Target, a DUF4242 domain-containing protein from Desulfobulbaceae: MAEEKIRFLPYEQAAELVAAIQEEEDIDNPDRHILTVYNHEDRAICWFDFDEVMHDAGITGMSEASRQTVTDYVLHRIPDWVQGK

Starting design, an 84-residue minibinder: NEEEKEEVIAEIKELMAELEERIEEFEERGDERAVKLFAFLIKQLEFMARAIRKGRASEAQLEVIEEMIAMYREILERAIKRLQ

Here is the predicted structure of the unmutated complex.
Amino acid sequence: MAEEKIRFLPYEQAAELVAAIQEEEDIDNPDRHILTVYNHEDRAICWFDFDEVMHDAGITGMSEASRQTVTDYVLHRIPDWVQGK
Amino acid sequence: NEEEKEEVIAEIKELMAELEERIEEFEERGDERAVKLFAFLIKQLEFMARAIRKGRASEAQLEVIEEMIAMYREILERAIKRLQ
């Protein structure tokens, strides 16, 4: 039976694939920020809602420690379909 | 080019509309995994479209986006078959 769920890359593979995670403003909704994930060829390969990530990770504000938590959160949630991109 | 960007945005909107319609159907069946998956895909598509409209999509980026759209359609089709 096919399982309809997101398959995520193992953390180590995601860490090798991802070159940058950038916080960007949403021009259509300026109170909202977007986390854009770039590979080493400077291609955006997936996106996250910044406020949603902060909420899910239990973070109320950005600091050096919370930036690492955000990075770890994202690197555990890179869909496997972005490989080879 | 501007025409290529408009075509990709139209494909994104078309897929988003179908996902939004189907999410209600899977929600009624209690398939939380499919609902979460479709919600995630809808967000990806929204952000793709915004990136293209802001001029942040090179030709190479558009190719990656087209490949992701095709893959998202396959995911949706597999989920729909499960309902049948």

The binder's second and third helices lie across a site that includes the target's N-terminal segment, strands bearing Ile34 and Trp47, an acidic loop around Asp26, and a helix bearing Trp81. All structures and binding effects here are model predictions, not experimental findings.

Each mutant is compared with the reference, the best design so far, beginning with the starting design. Replacements are always in the binder.

## Mutant 1: along helix 2

Q: Leu37 rests against target Glu4, Lys5, Ile6 and Trp81. Gln44 touches target Cys46 and hydrogen-bonds to the Trp47 backbone, while Arg53 pairs with target Asp28. What does Leu37→Tyr/Gln44→Ala/Arg53→Lys do?

A: Predicted affinity falls sharply. No reliable binding arrangement emerges, so there are no new contacts to read. Crowding at 37 or the loss of glutamine's hydrogen bond could be responsible.

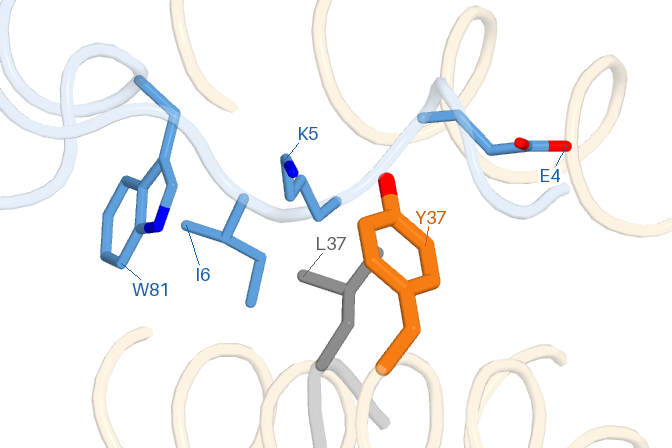
Leu37→Tyr beside target Glu4, Lys5, Ile6 and Trp81, with the old side chain gray, the new one orange and target residues blue. These views use one predicted model apiece and draw its polar contacts as dashes; only those that persist from model to model count as bonds in the text.

## Mutant 2: a hydroxyl group

Q: Tyr72, in helix 3, leans on target Trp81. How does Tyr72→Phe fare?

A: It is a better predicted binder and becomes the reference. Phenylalanine keeps the same partner. The likely gain is a ring that meets the tryptophan without a hydroxyl, which is costly to bury unpaired.

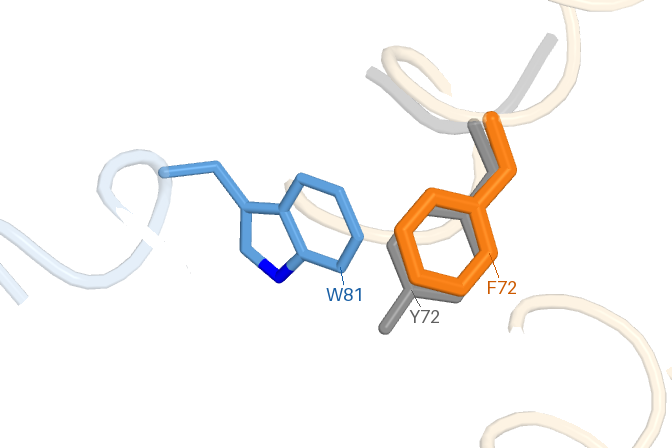
Tyr72→Phe beside target Trp81.

## Mutant 3: around the connecting loop

Q: Arg50 forms salt bridges with target Asp26 and Asp28. Arg56, between the helices, bonds to target Tyr38 and Asp42, and Ala60 touches target Arg43. What follows from Arg50→Tyr/Arg56→Val/Ala60→Tyr?

A: The mutant is a much poorer predicted binder. Tyr50 lies against target Asp26 and Ile34, but Val56 and Tyr60 find no lasting partner, and binder Arg53 loses its salt bridge. Giving up so much charge pairing at once probably hurts.

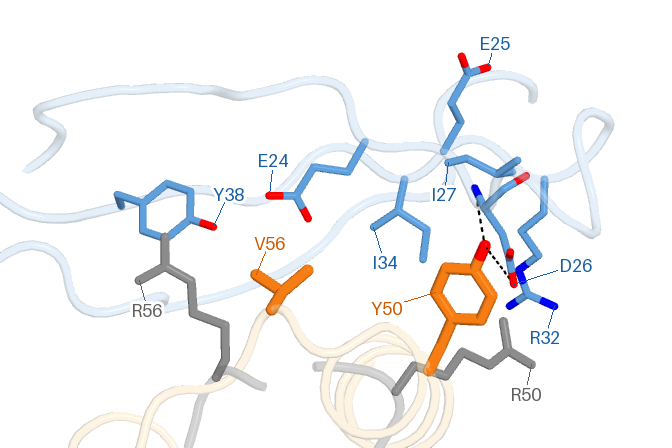
Arg50→Tyr/Arg56→Val near target Glu24, Asp26, Ile27, Ile34 and Tyr38.

## Mutant 4: redistributing charge

Q: Lys43 pairs with target Glu52, Phe47 covers target Ile34, Trp47, Phe48 and Asp49, and Arg53 meets target Ile27 and Asp28. What about Lys43→Leu/Phe47→Arg/Arg53→Leu?

A: Predicted affinity holds about level, and the reference stays. The binder shifts: Leu43 takes over much of phenylalanine's patch, Arg47 pairs with target Asp26, and Leu53 sits idle. Gains and losses appear to cancel.

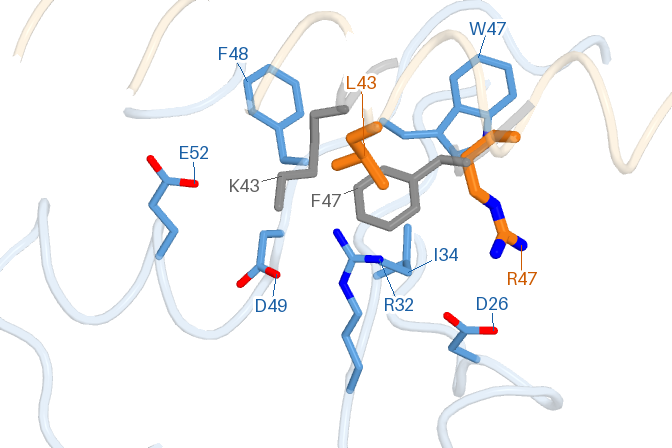
Lys43→Leu/Phe47→Arg near target Asp26, Ile34, Trp47, Phe48, Asp49 and Glu52.

## Mutant 5: facing the strands

Q: Asp31 has no steady partner, Phe47 covers the target patch around Ile34, and Ala51 only grazes target Trp47. How does Asp31→Ala/Phe47→Tyr/Ala51→Phe compare?

A: Predicted affinity rises, making this the reference. Phe51 reaches target Thr36, Tyr38, Ala44 and Trp47. Tyr47 adds a hydrogen bond to the target's Asp49 backbone, and Ala31 brushes target Glu3. Filling the space above alanine 51 is a plausible explanation, though the three replacements share the credit.

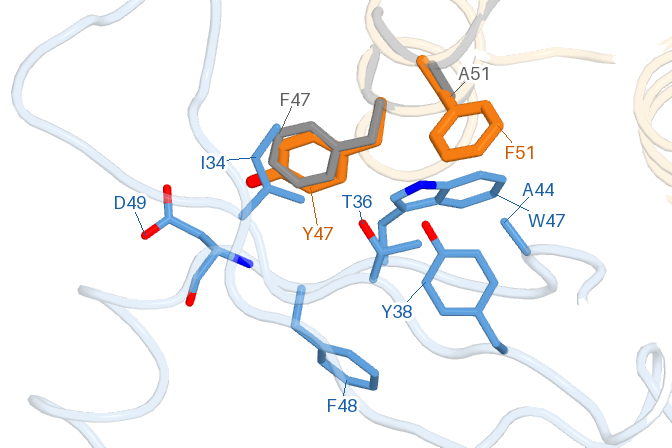
Phe47→Tyr/Ala51→Phe against target Ile34, Thr36, Tyr38, Ala44, Trp47 and Asp49.

## Mutant 6: two arginines and an alanine

Q: Arg33 touches target Glu3 and sits near the like-charged target Lys5. Arg50 bridges to target Asp26 and Asp28, and Ala60 meets target Arg43. What comes of Arg33→Glu/Arg50→Leu/Ala60→Gly?

A: There is little change in predicted affinity, so the reference stands. Glu33 keeps a backbone hydrogen bond to target Glu3, Leu50 settles against target Asp26 and Ile27, and Gly60 makes only faint contact. Relieved repulsion may offset the lost salt bridges, or those may contribute little.

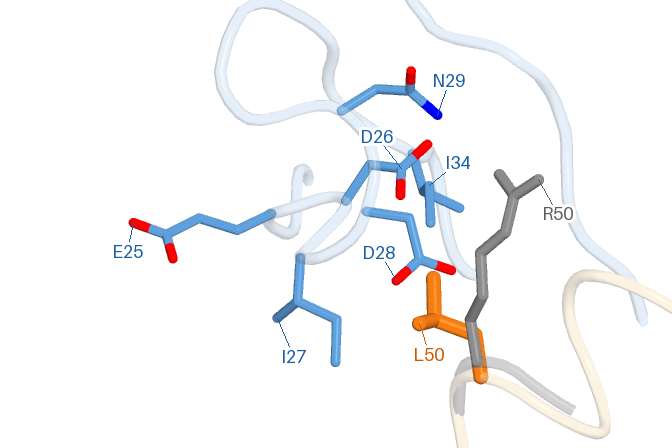
Arg50→Leu beside target Asp26, Ile27, Asp28 and Ile34.

## Mutant 7: the end of helix 3

Q: Arg82 bonds to the backbone of target Ala2 and pairs with target Glu4, but also lies near target Arg7. What does Arg82→Ala do?

A: The predicted binding is about the same, and the replacement is dropped. Alanine just skims target Met1 and Ala2. At this edge of the site, water and the nearby positive charge probably limit the value of arginine's bonds.

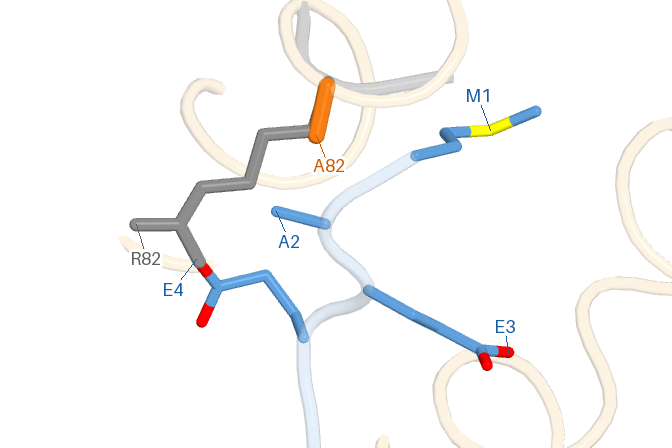
Arg82→Ala near target Met1, Ala2, Glu3 and Glu4.

## Mutant 8: the ring at 40

Q: Phe40 nestles against target Ile6, Pro79 and Trp81. How does Phe40→Tyr perform?

A: It ties with the reference in predicted affinity and is not kept. Tyrosine retains target Ile6 and Trp81 but leaves Pro79, and nearby binder backbone bonds to target Glu3 disappear. The shared ring seems to do the useful work.

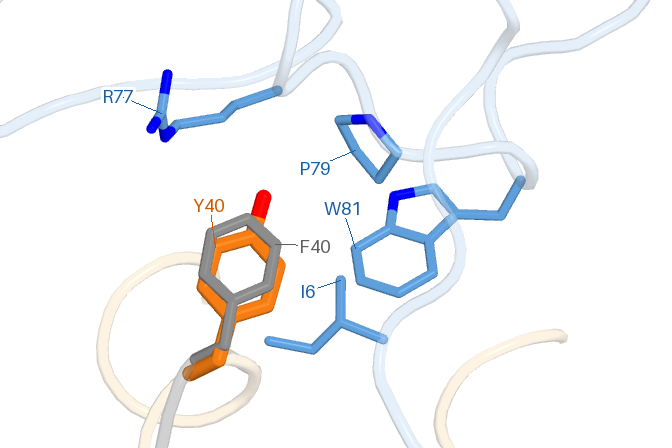
Phe40→Tyr among target Ile6, Arg77, Pro79 and Trp81.

## Mutant 9: both helices

Q: Arg33 lies by target Glu3 and Lys5, Arg50 pairs with target Asp26 and Asp28, and Met68 touches target Ile45 and Trp47. What is the effect of Arg33→Glu/Arg50→Lys/Met68→Phe?

A: This is a better predicted binder, and it takes over as the reference. Phe68 spans target Ile45, Trp81, Val82 and Lys85. Lys50 preserves the salt bridges and adds target Ile27, while Glu33 removes the repulsion with target Lys5. Broader hydrophobic burial at 68 may explain the gain, but it is not tested alone.

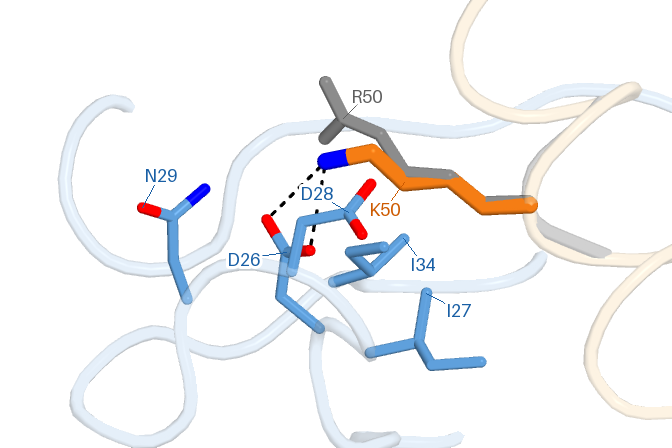
Arg50→Lys beside target Asp26, Ile27 and Asp28.

## Mutant 10: opposite a lysine

Q: Glu67 forms a salt bridge with target Lys85. What happens with Glu67→Val?

A: Predicted affinity scarcely moves, leaving the reference in place. Val67 and binder Met71 both lean on the lysine, whose hydrocarbon stem may offer packing worth about as much as the charge pair.

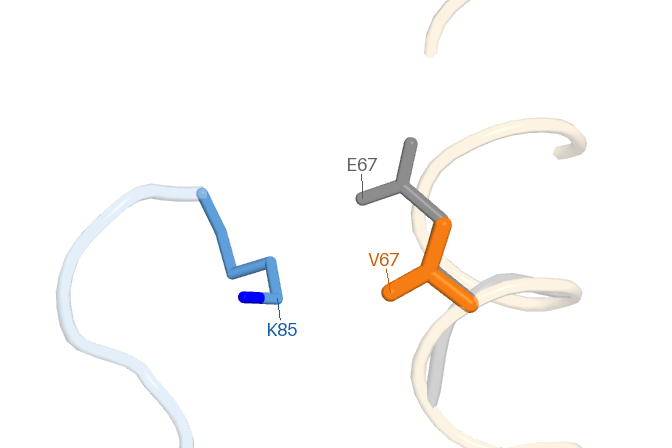
Glu67→Val beside target Lys85.

## Mutant 11: positions 33, 72 and 75

Q: Glu33 contacts target Glu3 and Lys5, while Phe72 and Ile75 flank target Trp81. How does Glu33→Tyr/Phe72→Glu/Ile75→His fare?

A: A steep fall in predicted affinity follows. Tyr33 keeps only target Lys5, Glu72 hardly reaches the tryptophan, and His75 has no stable contact. Binder Leu37 also lets go of it. Polar side chains probably break up the hydrophobic cover around target Trp81.

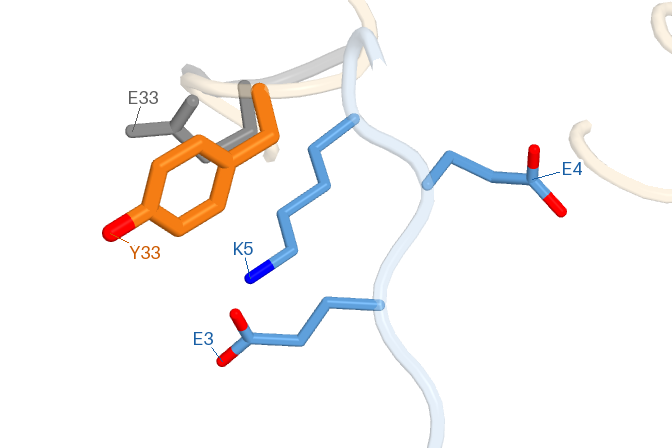
Glu33→Tyr near target Glu3, Glu4 and Lys5.

## Mutant 12: along helix 3

Q: Phe68 spans target Ile45, Trp81, Val82 and Lys85, Phe72 meets target Trp81, and Leu83 touches target Met1. What does Phe68→Arg/Phe72→Arg/Leu83→His bring?

A: The result is a far poorer predicted binder. Arg68 bonds to the target's Ala44 backbone and keeps Ile45 but abandons the target helix. Arg72 still touches target Trp81, and His83 moves to target Glu4. Burying positive charges in a greasy patch near target Lys85 is the likely cost.

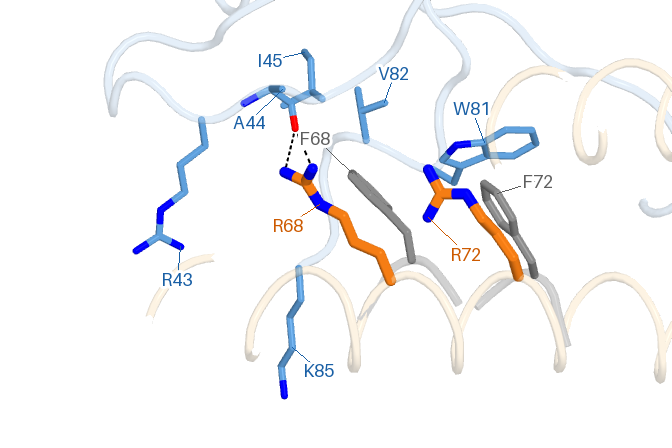
Phe68→Arg/Phe72→Arg near target Ala44, Ile45, Trp81, Val82 and Lys85.

## Mutant 13: the side chain at 41

Q: Leu41 also rests on target Trp81. How does Leu41→Phe compare?

A: Predicted affinity is essentially unchanged, and leucine stays. Phe41 touches the tryptophan, but binder Ile75 trades that contact for target Glu4. The larger ring may simply displace a neighbour.

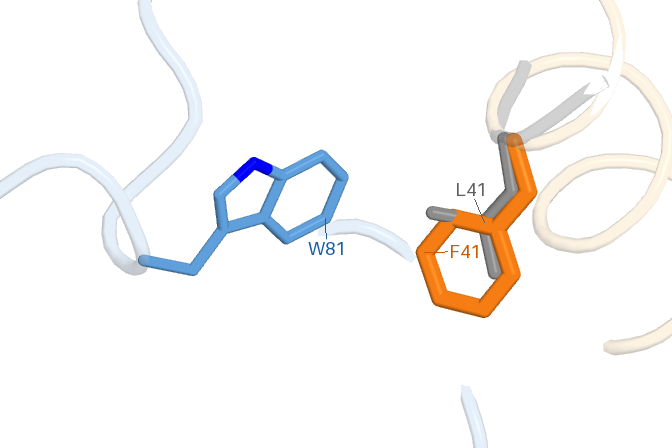
Leu41→Phe beside target Trp81.

## Mutant 14: shorter side chains

Q: Ala60 touches target Arg43, Glu67 pairs with target Lys85, and Met71 lies on target Trp81. What results from Ala60→Gly/Glu67→Asp/Met71→Ala?

A: The mutant is neither a better nor a poorer predicted binder, so the reference remains. Asp67 keeps the salt bridge, Gly60 nearly loses contact, and Ala71 loses it altogether. Methionine seems dispensable while other residues cover the tryptophan.

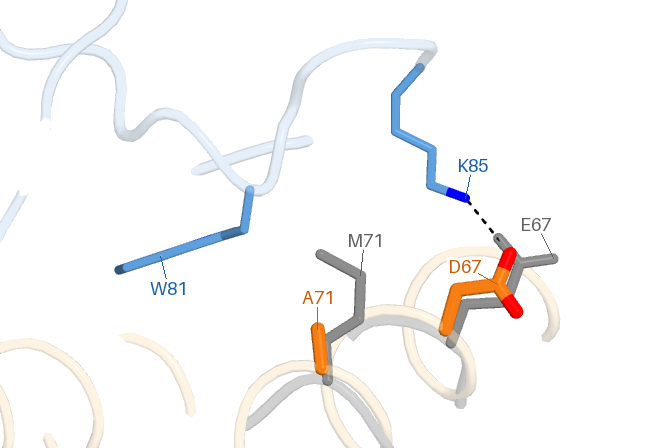
Glu67→Asp/Met71→Ala near target Trp81 and Lys85.

## Mutant 15: two rings and a loop residue

Q: Leu41 meets target Trp81, Tyr47 covers target Ile34, Trp47, Phe48 and Asp49, and Ser58 has no regular partner. What about Leu41→Phe/Tyr47→Phe/Ser58→Asp?

A: Predicted affinity stays about where it was, and nothing is carried forward. Both phenylalanines keep their predecessors' partners, and Asp58 brushes target Arg43. The hydroxyl at 47 appears to matter little, which indirectly points toward Phe51 in mutant 5.

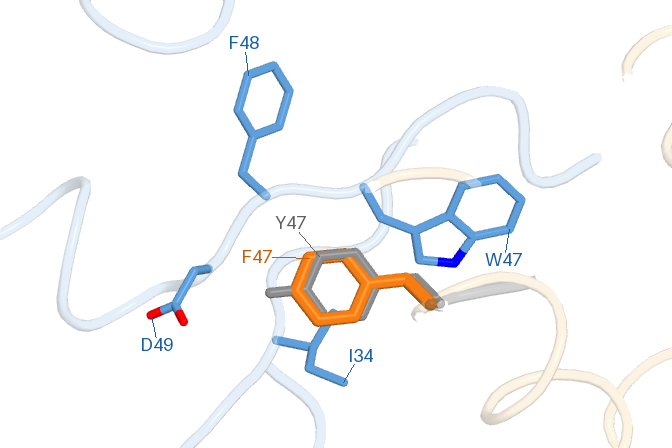
Tyr47→Phe against target Ile34, Trp47, Phe48 and Asp49.

## Mutant 16: positions 37, 50 and 72

Q: Leu37 links target Glu4, Lys5 and Ile6 with Trp81. Lys50 pairs with target Asp26 and Asp28, and Phe72 touches target Trp81. What does Leu37→Lys/Lys50→Thr/Phe72→Val do?

A: Predicted affinity falls a long way. Lys37 keeps only target Glu4 and Ile6, Val72 has no steady contact, and Thr50 hardly reaches the aspartates. Since mutant 6 tolerates an uncharged residue at 50, uncovering target Trp81 is the likelier cause.

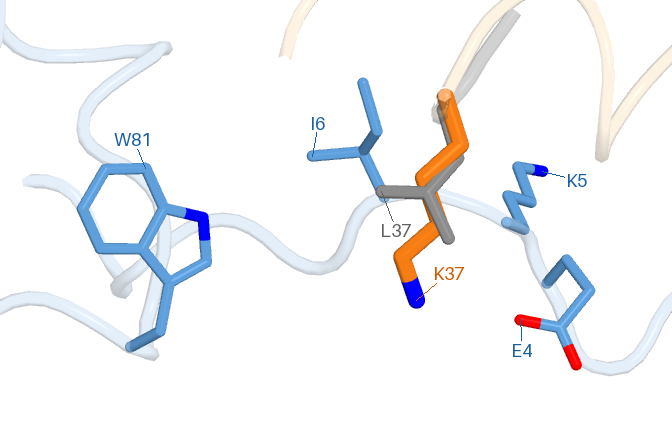
Leu37→Lys near target Glu4, Lys5, Ile6 and Trp81.

## Mutant 17: at the acidic loop

Q: Lys50 lies along target Ile27 and forms salt bridges with target Asp26 and Asp28. How does Lys50→Gln fare?

A: It is a comparable predicted binder, and lysine is retained. Glutamine hydrogen-bonds to both aspartates and to the target's Ile27 backbone, apparently an adequate substitute for charge pairing.

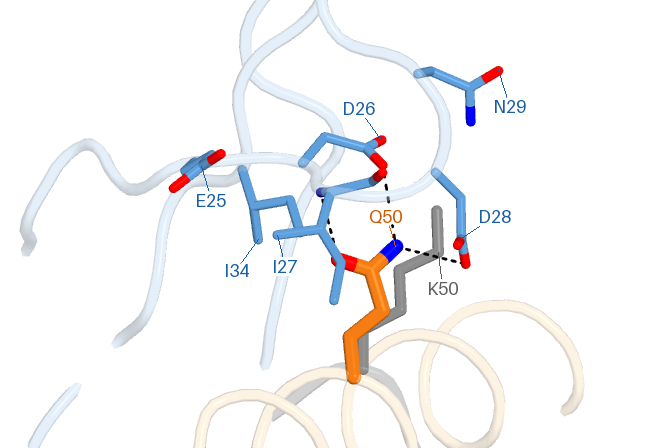
Lys50→Gln beside target Asp26, Ile27 and Asp28.

## The resulting design

The best design is mutant 9, a far better predicted binder than the start, with a confidently modelled interface. It carries Asp31→Ala/Arg33→Glu/Phe47→Tyr/Arg50→Lys/Ala51→Phe/Met68→Phe/Tyr72→Phe.

Its sequence: NEEEKEEVIAEIKELMAELEERIEEFEERGAEEAVKLFAFLIKQLEYMAKFIRKGRASEAQLEVIEEFIAMFREILERAIKRLQ

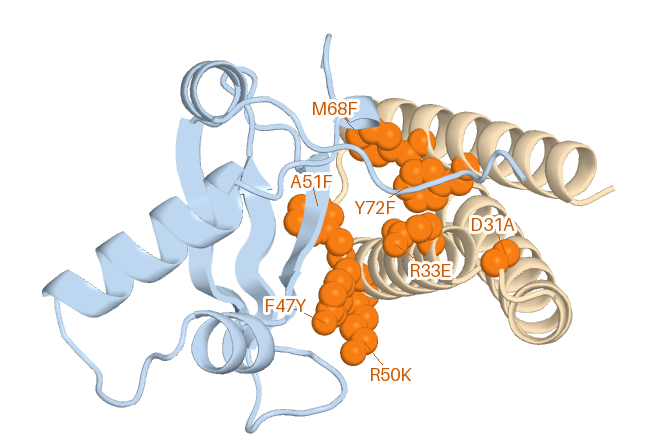
The final complex, with the target pale blue, the binder pale orange and side chains that differ from the start as orange spheres.

## What this target wants

The predictions favor a hydrophobic cover for target Trp81, built from binder Leu37, Phe40, Leu41, Phe68, Phe72 and Ile75. Phenylalanine at 72 is the only replacement that raises predicted affinity when tested alone. Tyrosine at 40 and phenylalanine at 41 are tolerated.

Over the target's strands, they favor a large ring at binder 51, with phenylalanine or tyrosine at 47. The best design also retains Gln44 and its hydrogen bond to the target's Trp47 backbone.

The rim is more forgiving. Binder 50 accepts lysine or glutamine against the acidic loop, and the salt bridges from 67 and 82 can each go with little predicted cost. Binder Arg56 is worth preserving, although its loss is never tested alone.

The predictions disfavor charged or polar residues at binder 37, 68, 72 and 75, a small side chain at 72, and stripping several charge pairs around the connecting loop together. These warnings all come from combined replacements, so they apply more firmly to each patch than to any single position.